# Editing a minibinder against OppD

OppD is an ATP-binding subunit of the bacterial oligopeptide importer. The site considered here comprised several largely hydrophobic strands and their flanking helices and loops.

Target sequence: MLTIGEQLCEPPIRHLGATPKAAWHQAIQLLSEVGLARGDSLMTRYPHQLSGGMLQRVMIAMALSCRPKLLIADEPTTALDVTVQAQILRLLRDRARASQMAMMLITHDLGVIAQMAEQVVVMYAGRIVEQGATALVLRHPQHPYTRG

Starting 94-residue minibinder: PDDDDALRSRPFPQRGLIFFNRPDFVDDLEDDEDFVILSPRDEDEGREDTAAKLKVLADVLERLAAAADDDGDDAAARFYRAIRDAARRQLRRL

In silico complex, binder last:
Amino acid sequence: MLTIGEQLCEPPIRHLGATPKAAWHQAIQLLSEVGLARGDSLMTRYPHQLSGGMLQRVMIAMALSCRPKLLIADEPTTALDVTVQAQILRLLRDRARASQMAMMLITHDLGVIAQMAEQVVVMYAGRIVEQGATALVLRHPQHPYTRG
Amino acid sequence: PDDDDALRSRPFPQRGLIFFNRPDFVDDLEDDEDFVILSPRDEDEGREDTAAKLKVLADVLERLAAAADDDGDDAAARFYRAIRDAARRQLRRL
């Protein structure tokens, strides 16, 4: 079992050649960016000591630690209440714009999609049943699943 | 009441793909380290589950690229194809 700090530091050390000191400082900065105050105190804690929402934010920080050009987030906010969910999605969008990172979000929550996305693809039973600009798809839904 | 969406016993939401702010200049995802999948579940889930996700993703991206070609949106088509190719490379490594 690894602490939060060990998990955040391992990828940049292994993949980007970061020194342990630099990786430690980056980890604290990333925790602050995902909205976790007292990132320094979190570095020594274990995942089971964190709430589900705190852990999800840590996992987002881990995904960003290697500075990806493409992030695919599969259900990244399902375990979070609506206020935290909105905060996380805004953070991801702001980070994608600031870093020129492409991002694709997979979710079942169409209400969140209405606030955040430029384009949406609606899938049902593994098939694409609607697609297009978010405003058009949500304003004029064509498929019964989308309407529900 | 009975609803067509079978919501009585458990919601059966289907996946939606959302694209946030595709950068116009993302041309190539040539390095595999540039491609990260964030999963809310345990990373120890089997390779079969990841492979299934990558297969569905590649299929969807092929369809999106074709639709973008039909619309004359070359930047979108290149974007979808780059992601499709990265997903296929990841799949081959499993």

Each of the binder's two strands paired with target strands through backbone hydrogen bonds, while its helices added side-chain contacts. All structures and binding outcomes were computed, not measured. Each trial was compared with the working design, the best so far, and its edits were discarded unless stated otherwise.

## Trial 1: Q14G + F25P + E62D

Consider Q14G + F25P + E62D, which left predicted binding about the same. Glycine gave up binder Gln14's contacts with target Tyr124 and Tyr145, suggesting that they mattered little. The other two positions had hardly engaged the target.

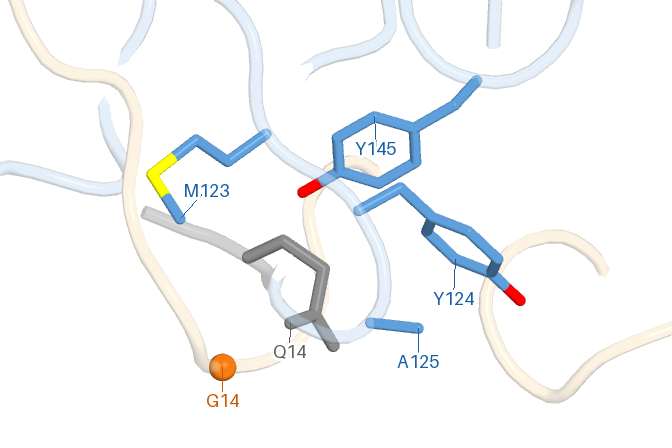
Q14G, with the old side chain in gray, the new residue in orange and target residues, including Tyr124 and Tyr145, in blue. Throughout, dashed lines are the polar contacts of just the one model drawn; the discussion ignores those that don't recur across predictions.

## Trial 2: F19W

The predicted change in binding for F19W was negligible. Binder Phe19 had rested on target Met104 and paired with the Gln119 backbone. Tryptophan instead paired with target Leu105 and reached Met103, Met116 and Ala117, apparently an even exchange.

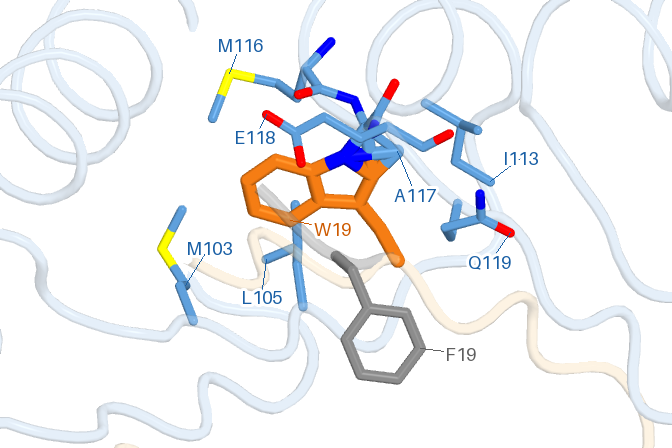
F19W among target Met103, Leu105, Met116 and Ala117.

## Trial 3: L17Y

On this prediction, L17Y made binding no different. The tyrosine, in the binder's first strand, still lay against target Met104 and Ile106 but traded side-chain contact with Val121 for Met123. That hydrophobic surface seemed to accept a ring without rewarding it.

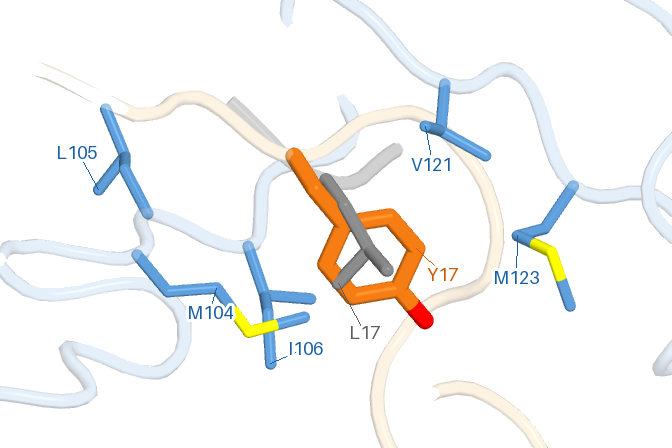
L17Y beside target Met104, Ile106, Val121 and Met123.

## Trial 4: F12M

With F12M, modelled binding stayed put. Neither side chain at this binder loop position made lasting contact with the target, which probably explains the indifference.

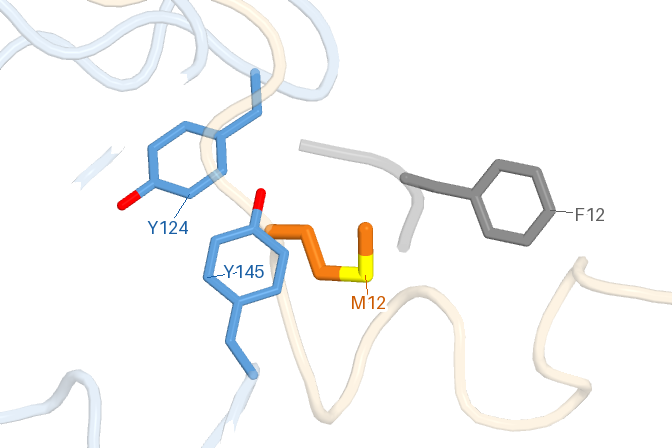
F12M near target Tyr124 and Tyr145, with the old binder superimposed on the new pose.

## Trial 5: Q14E + D34Q + I83V

Next came Q14E + D34Q + I83V, which left expected binding much as it was. Binder Gln34 lost the aspartate's salt bridge to target Lys69 but kept its backbone bonds, and binder Val83 still reached target Leu70. The pose shifted, pairing binder Glu14 with target Ala125 and Gly126, and binder Gly16 with target Met123. Gains and losses may have cancelled.

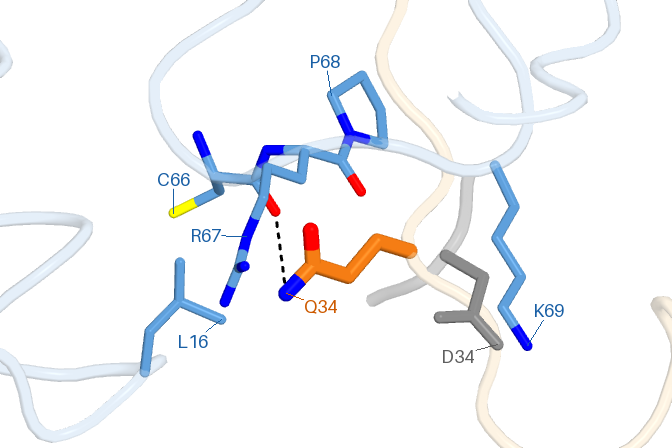
D34Q beside target Pro68 and Lys69.

## Trial 6: F35L

The computed effect of F35L on binding was essentially nil. Leucine, in the binder's second strand, covered target Leu70 and Ile72 as phenylalanine had, so an aromatic ring appeared unnecessary.

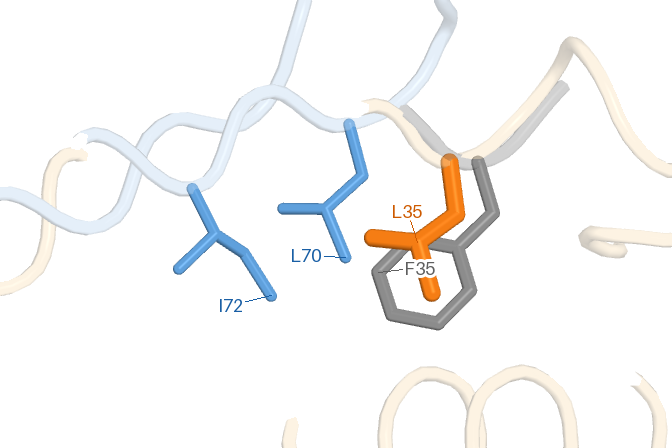
F35L against target Leu70 and Ile72.

## Trial 7: F19K + V36M + I37L

As predicted here, F19K + V36M + I37L made binding neither stronger nor weaker. Binder Lys19 lost the ring's contact with target Met104 and the backbone bond to Gln119. Binder Met36 preserved its strand pairing, while Leu37 settled onto target Ile72, perhaps compensating.

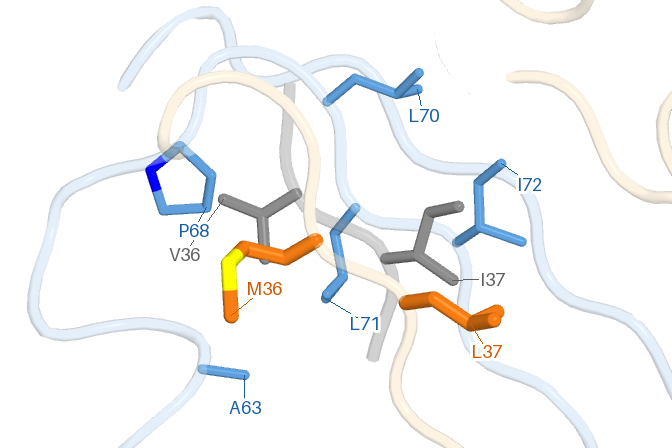
V36M + I37L near target Ala63, Pro68 and Ile72.

## Trial 8: N21L + E43R + R63Q

With N21L + E43R + R63Q, predicted binding went up, and all three edits entered the working design. Binder Asn21 had only grazed the target. Leucine nestled among target Arg93, Met103, Met116 and Glu118 and paired with the Met103 backbone, its nonpolar side chain plausibly suiting the methionines.

Binder Arg43 formed a salt bridge with target Asp74, and binder Gln63 lay against target Ile128, hydrogen-bonding to its backbone. The pose also moved, and no single edit could be given the credit.

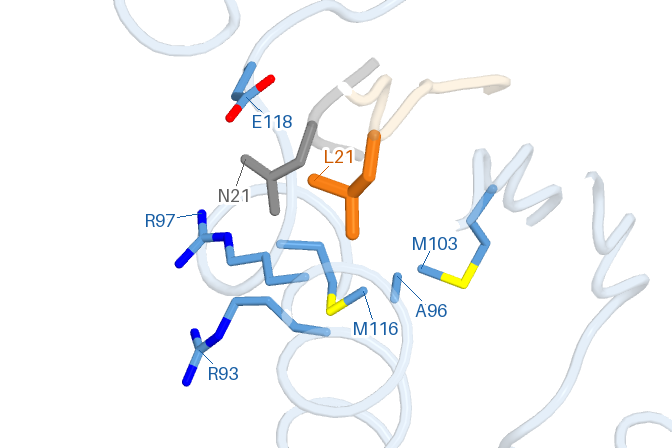
N21L among target Arg93, Met103, Met116 and Glu118.

## Trial 9: G16S

Consider G16S, which greatly improved predicted binding and was carried forward. Serine kept glycine's backbone bond to target Met123 and added packing against that residue. Being less flexible than glycine, it may also have steadied the first strand. Nearby, binder Phe12, Arg15 and Leu17 gained contacts with target Met123, Val122 and Val120, respectively.

By now this strand sat one residue out of its starting register. Binder Ile18, Phe19 and Phe20 occupied roughly the former places of Leu17, Ile18 and Phe19.

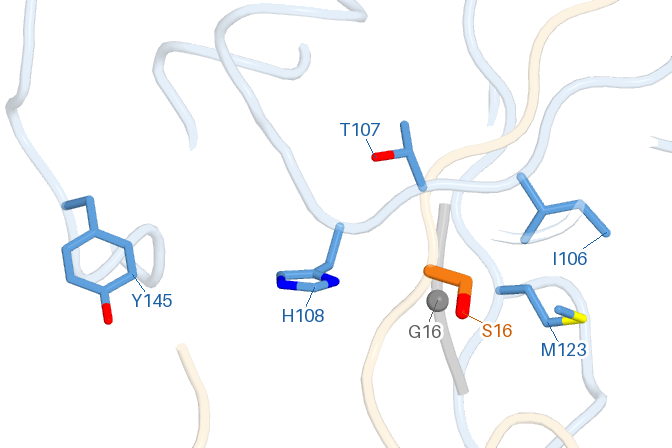
G16S near target Ile106, Thr107 and Met123.

## Trial 10: F19W + F20A + E33Y

The predicted change for F19W + F20A + E33Y was a large decrease in binding. Binder Trp19 touched target Met103 but abandoned the patch formed by Leu105, Ile113, Met116 and Ala117, and binder Ala20 scarcely reached target Met104. Binder Tyr33 added contacts with target Leu16 and Cys66. Lost first-strand packing seemed the likely cause, though this trial could not apportion it.

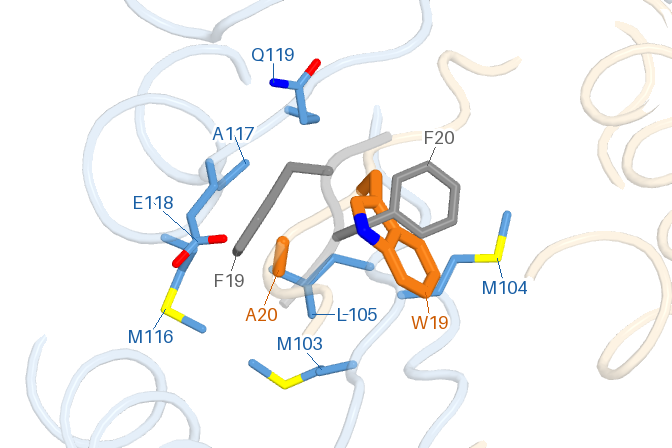
F19W + F20A near target Met103, Met104 and Leu105.

## Trial 11: R22V

On this prediction, R22V made binding far weaker. Neither residue at this binder loop position held a steady contact with the target. Some contacts changed elsewhere, including the loss of binder Ile18's packing against target Val121, but they did not clearly explain so large a drop.

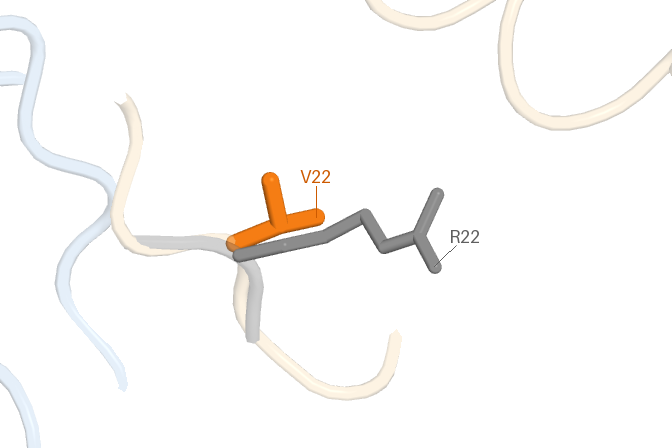
R22V, with no target residue close enough to be drawn.

## Trial 12: I18A

With I18A, computed binding went down. Binder Ile18 had spanned target Met104, Ile106, Val121 and Met123. Alanine retained only the backbone bond to Val121, suggesting that strand pairing needed the support of a hydrophobic side chain long enough to cover this surface.

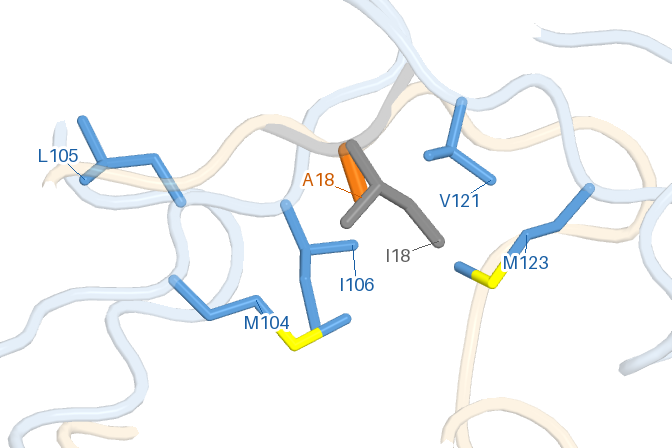
I18A facing target Met104, Ile106, Val121 and Met123.

## Trial 13: Q14G + I18A + K53Y

Take Q14G + I18A + K53Y, which sharply worsened predicted binding. Binder Ala18 again lost its packing, and Gly14 exchanged contact with target His108 for backbone bonds to Ala125 and Tyr145. Binder Tyr53 replaced a salt bridge to target Asp74 with a neutral hydrogen bond and packing. The drop exceeded that for I18A alone, so one or both companions probably contributed.

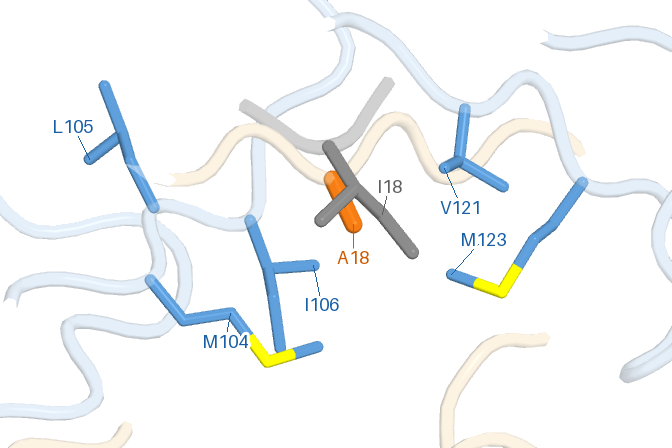
I18A with target Met104, Leu105, Ile106, Val121 and Met123.

## Trial 14: F20A

The modelled effect of F20A was a large loss of binding. Binder Phe20 had lain against target Met104, which alanine merely brushed. Binder Ile18 and Leu57 also lost packing against target Val121 and Ile106, respectively, so the ring may have organized its surroundings. This edit alone could have accounted for the drop in trial 10.

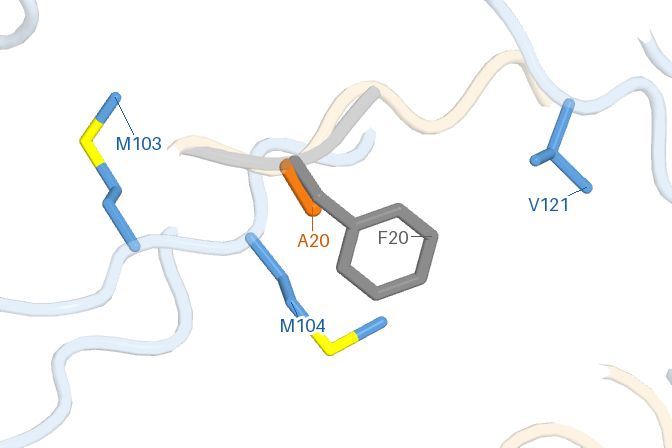
F20A near target Met103, Met104 and Val121.

## Trial 15: S39N + K53Y + L61F

By this prediction, S39N + K53Y + L61F made binding much weaker. Binder Asn39 and Tyr53 both pressed against target Asp74, but the lysine's salt bridge was gone. Binder Phe61 kept leucine's contact with target Met104, while binder residues 15 to 17 lost some packing. Both trials containing K53Y fared badly, hinting that the positive charge mattered, although neither isolated it.

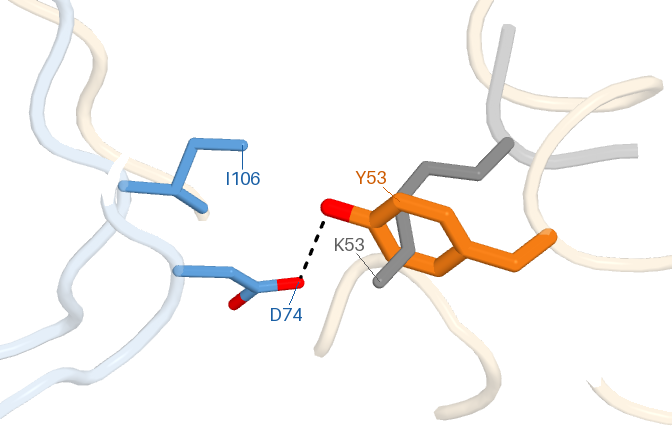
K53Y near target Asp74 and Ile106.

## Trial 16: P1L + I18F + D34L

With P1L + I18F + D34L, expected binding fell steeply. Binder position 1 stayed off the interface. Binder Phe18 kept most of isoleucine's contacts but no longer packed against target Val121. Binder Leu34 lost both the salt bridge to target Lys69 and the backbone bonds to Lys69 and Leu70. Glutamine had kept those backbone bonds in trial 5 with no overall penalty, making lost pairing a plausible contributor here.

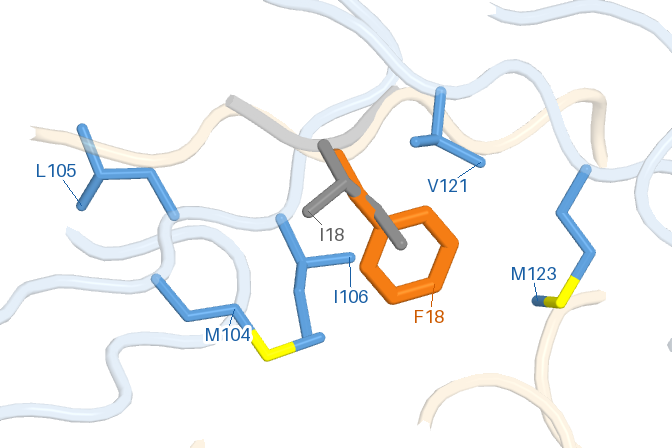
I18F beside target Met104, Ile106, Val121 and Met123.

## Trial 17: F19W

Consider F19W, which on this working design left predicted binding about the same. Tryptophan kept the backbone bond to target Leu105 and most of the hydrophobic patch, trading Ile113 for Met103. Either ring seemed to fit, so F19W by itself was unlikely to explain trial 10.

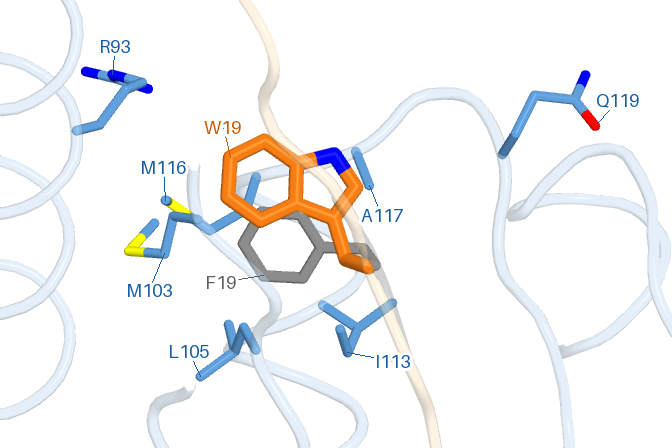
F19W among target Met103, Leu105, Ile113, Met116 and Ala117.

## Trial 18: P1L + F20I + V56M

The computed change for P1L + F20I + V56M was a large decrease in binding. Neither Leu1 nor Met56 of the binder engaged the target consistently. Binder Ile20 gained a backbone bond to target Gln119 but lost the packing against Met104. The parallel with F20A suggested that a smaller aliphatic group could not replace the ring, though the other edits may have contributed.

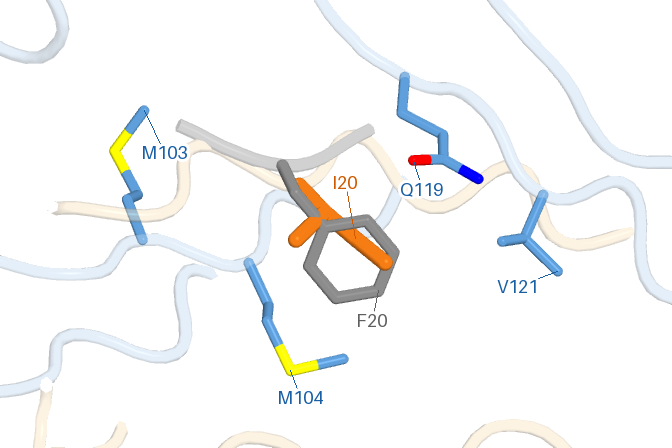
F20I near target Met103, Met104 and Gln119.

## The final design and what OppD wants

The best design came from trial 9 and carried G16S + N21L + E43R + R63Q. It was predicted to bind far better than the start, with a confidently modelled interface.

Final sequence: PDDDDALRSRPFPQRSLIFFLRPDFVDDLEDDEDFVILSPRDRDEGREDTAAKLKVLADVLEQLAAAADDDGDDAAARFYRAIRDAARRQLRRL

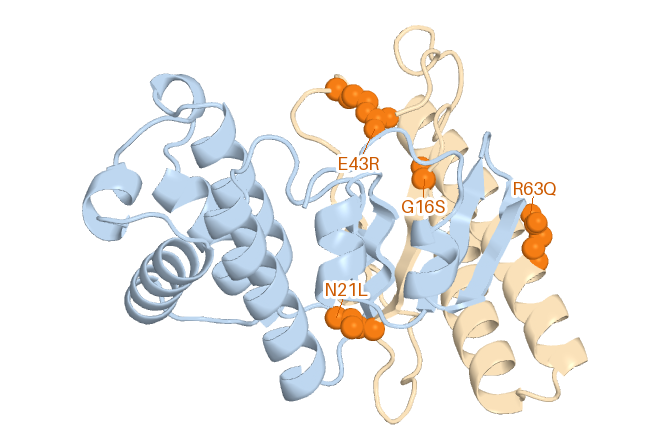
The final complex, with the target pale blue, the binder pale orange and side chains that differ from the start as orange spheres.

The predictions favor a binder that pairs its backbone with OppD's strands and covers their hydrophobic side chains. In the binder's first strand, that means serine rather than glycine at 16, isoleucine at 18, phenylalanine or tryptophan at 19, and phenylalanine at 20 against target Met104. Binder Leu21, Arg43 and Gln63 are supported only as a group, and Arg43's salt bridge did not persist in the final model.

In and beside the second strand, the models favor backbone pairing at binder positions 34, 36 and 38, with nonpolar side chains from 35 to 38. Binder Leu57, Val60, Leu61 and Leu64 extend the hydrophobic cover from a helix, and Lys53 is probably worth keeping opposite target Asp74.

The predictions argue against shrinking binder residues 18 or 20, and more tentatively against disturbing the pairing at 34. They also disfavor valine in place of binder Arg22, a reminder that a residue with no direct target contact is not always free to change.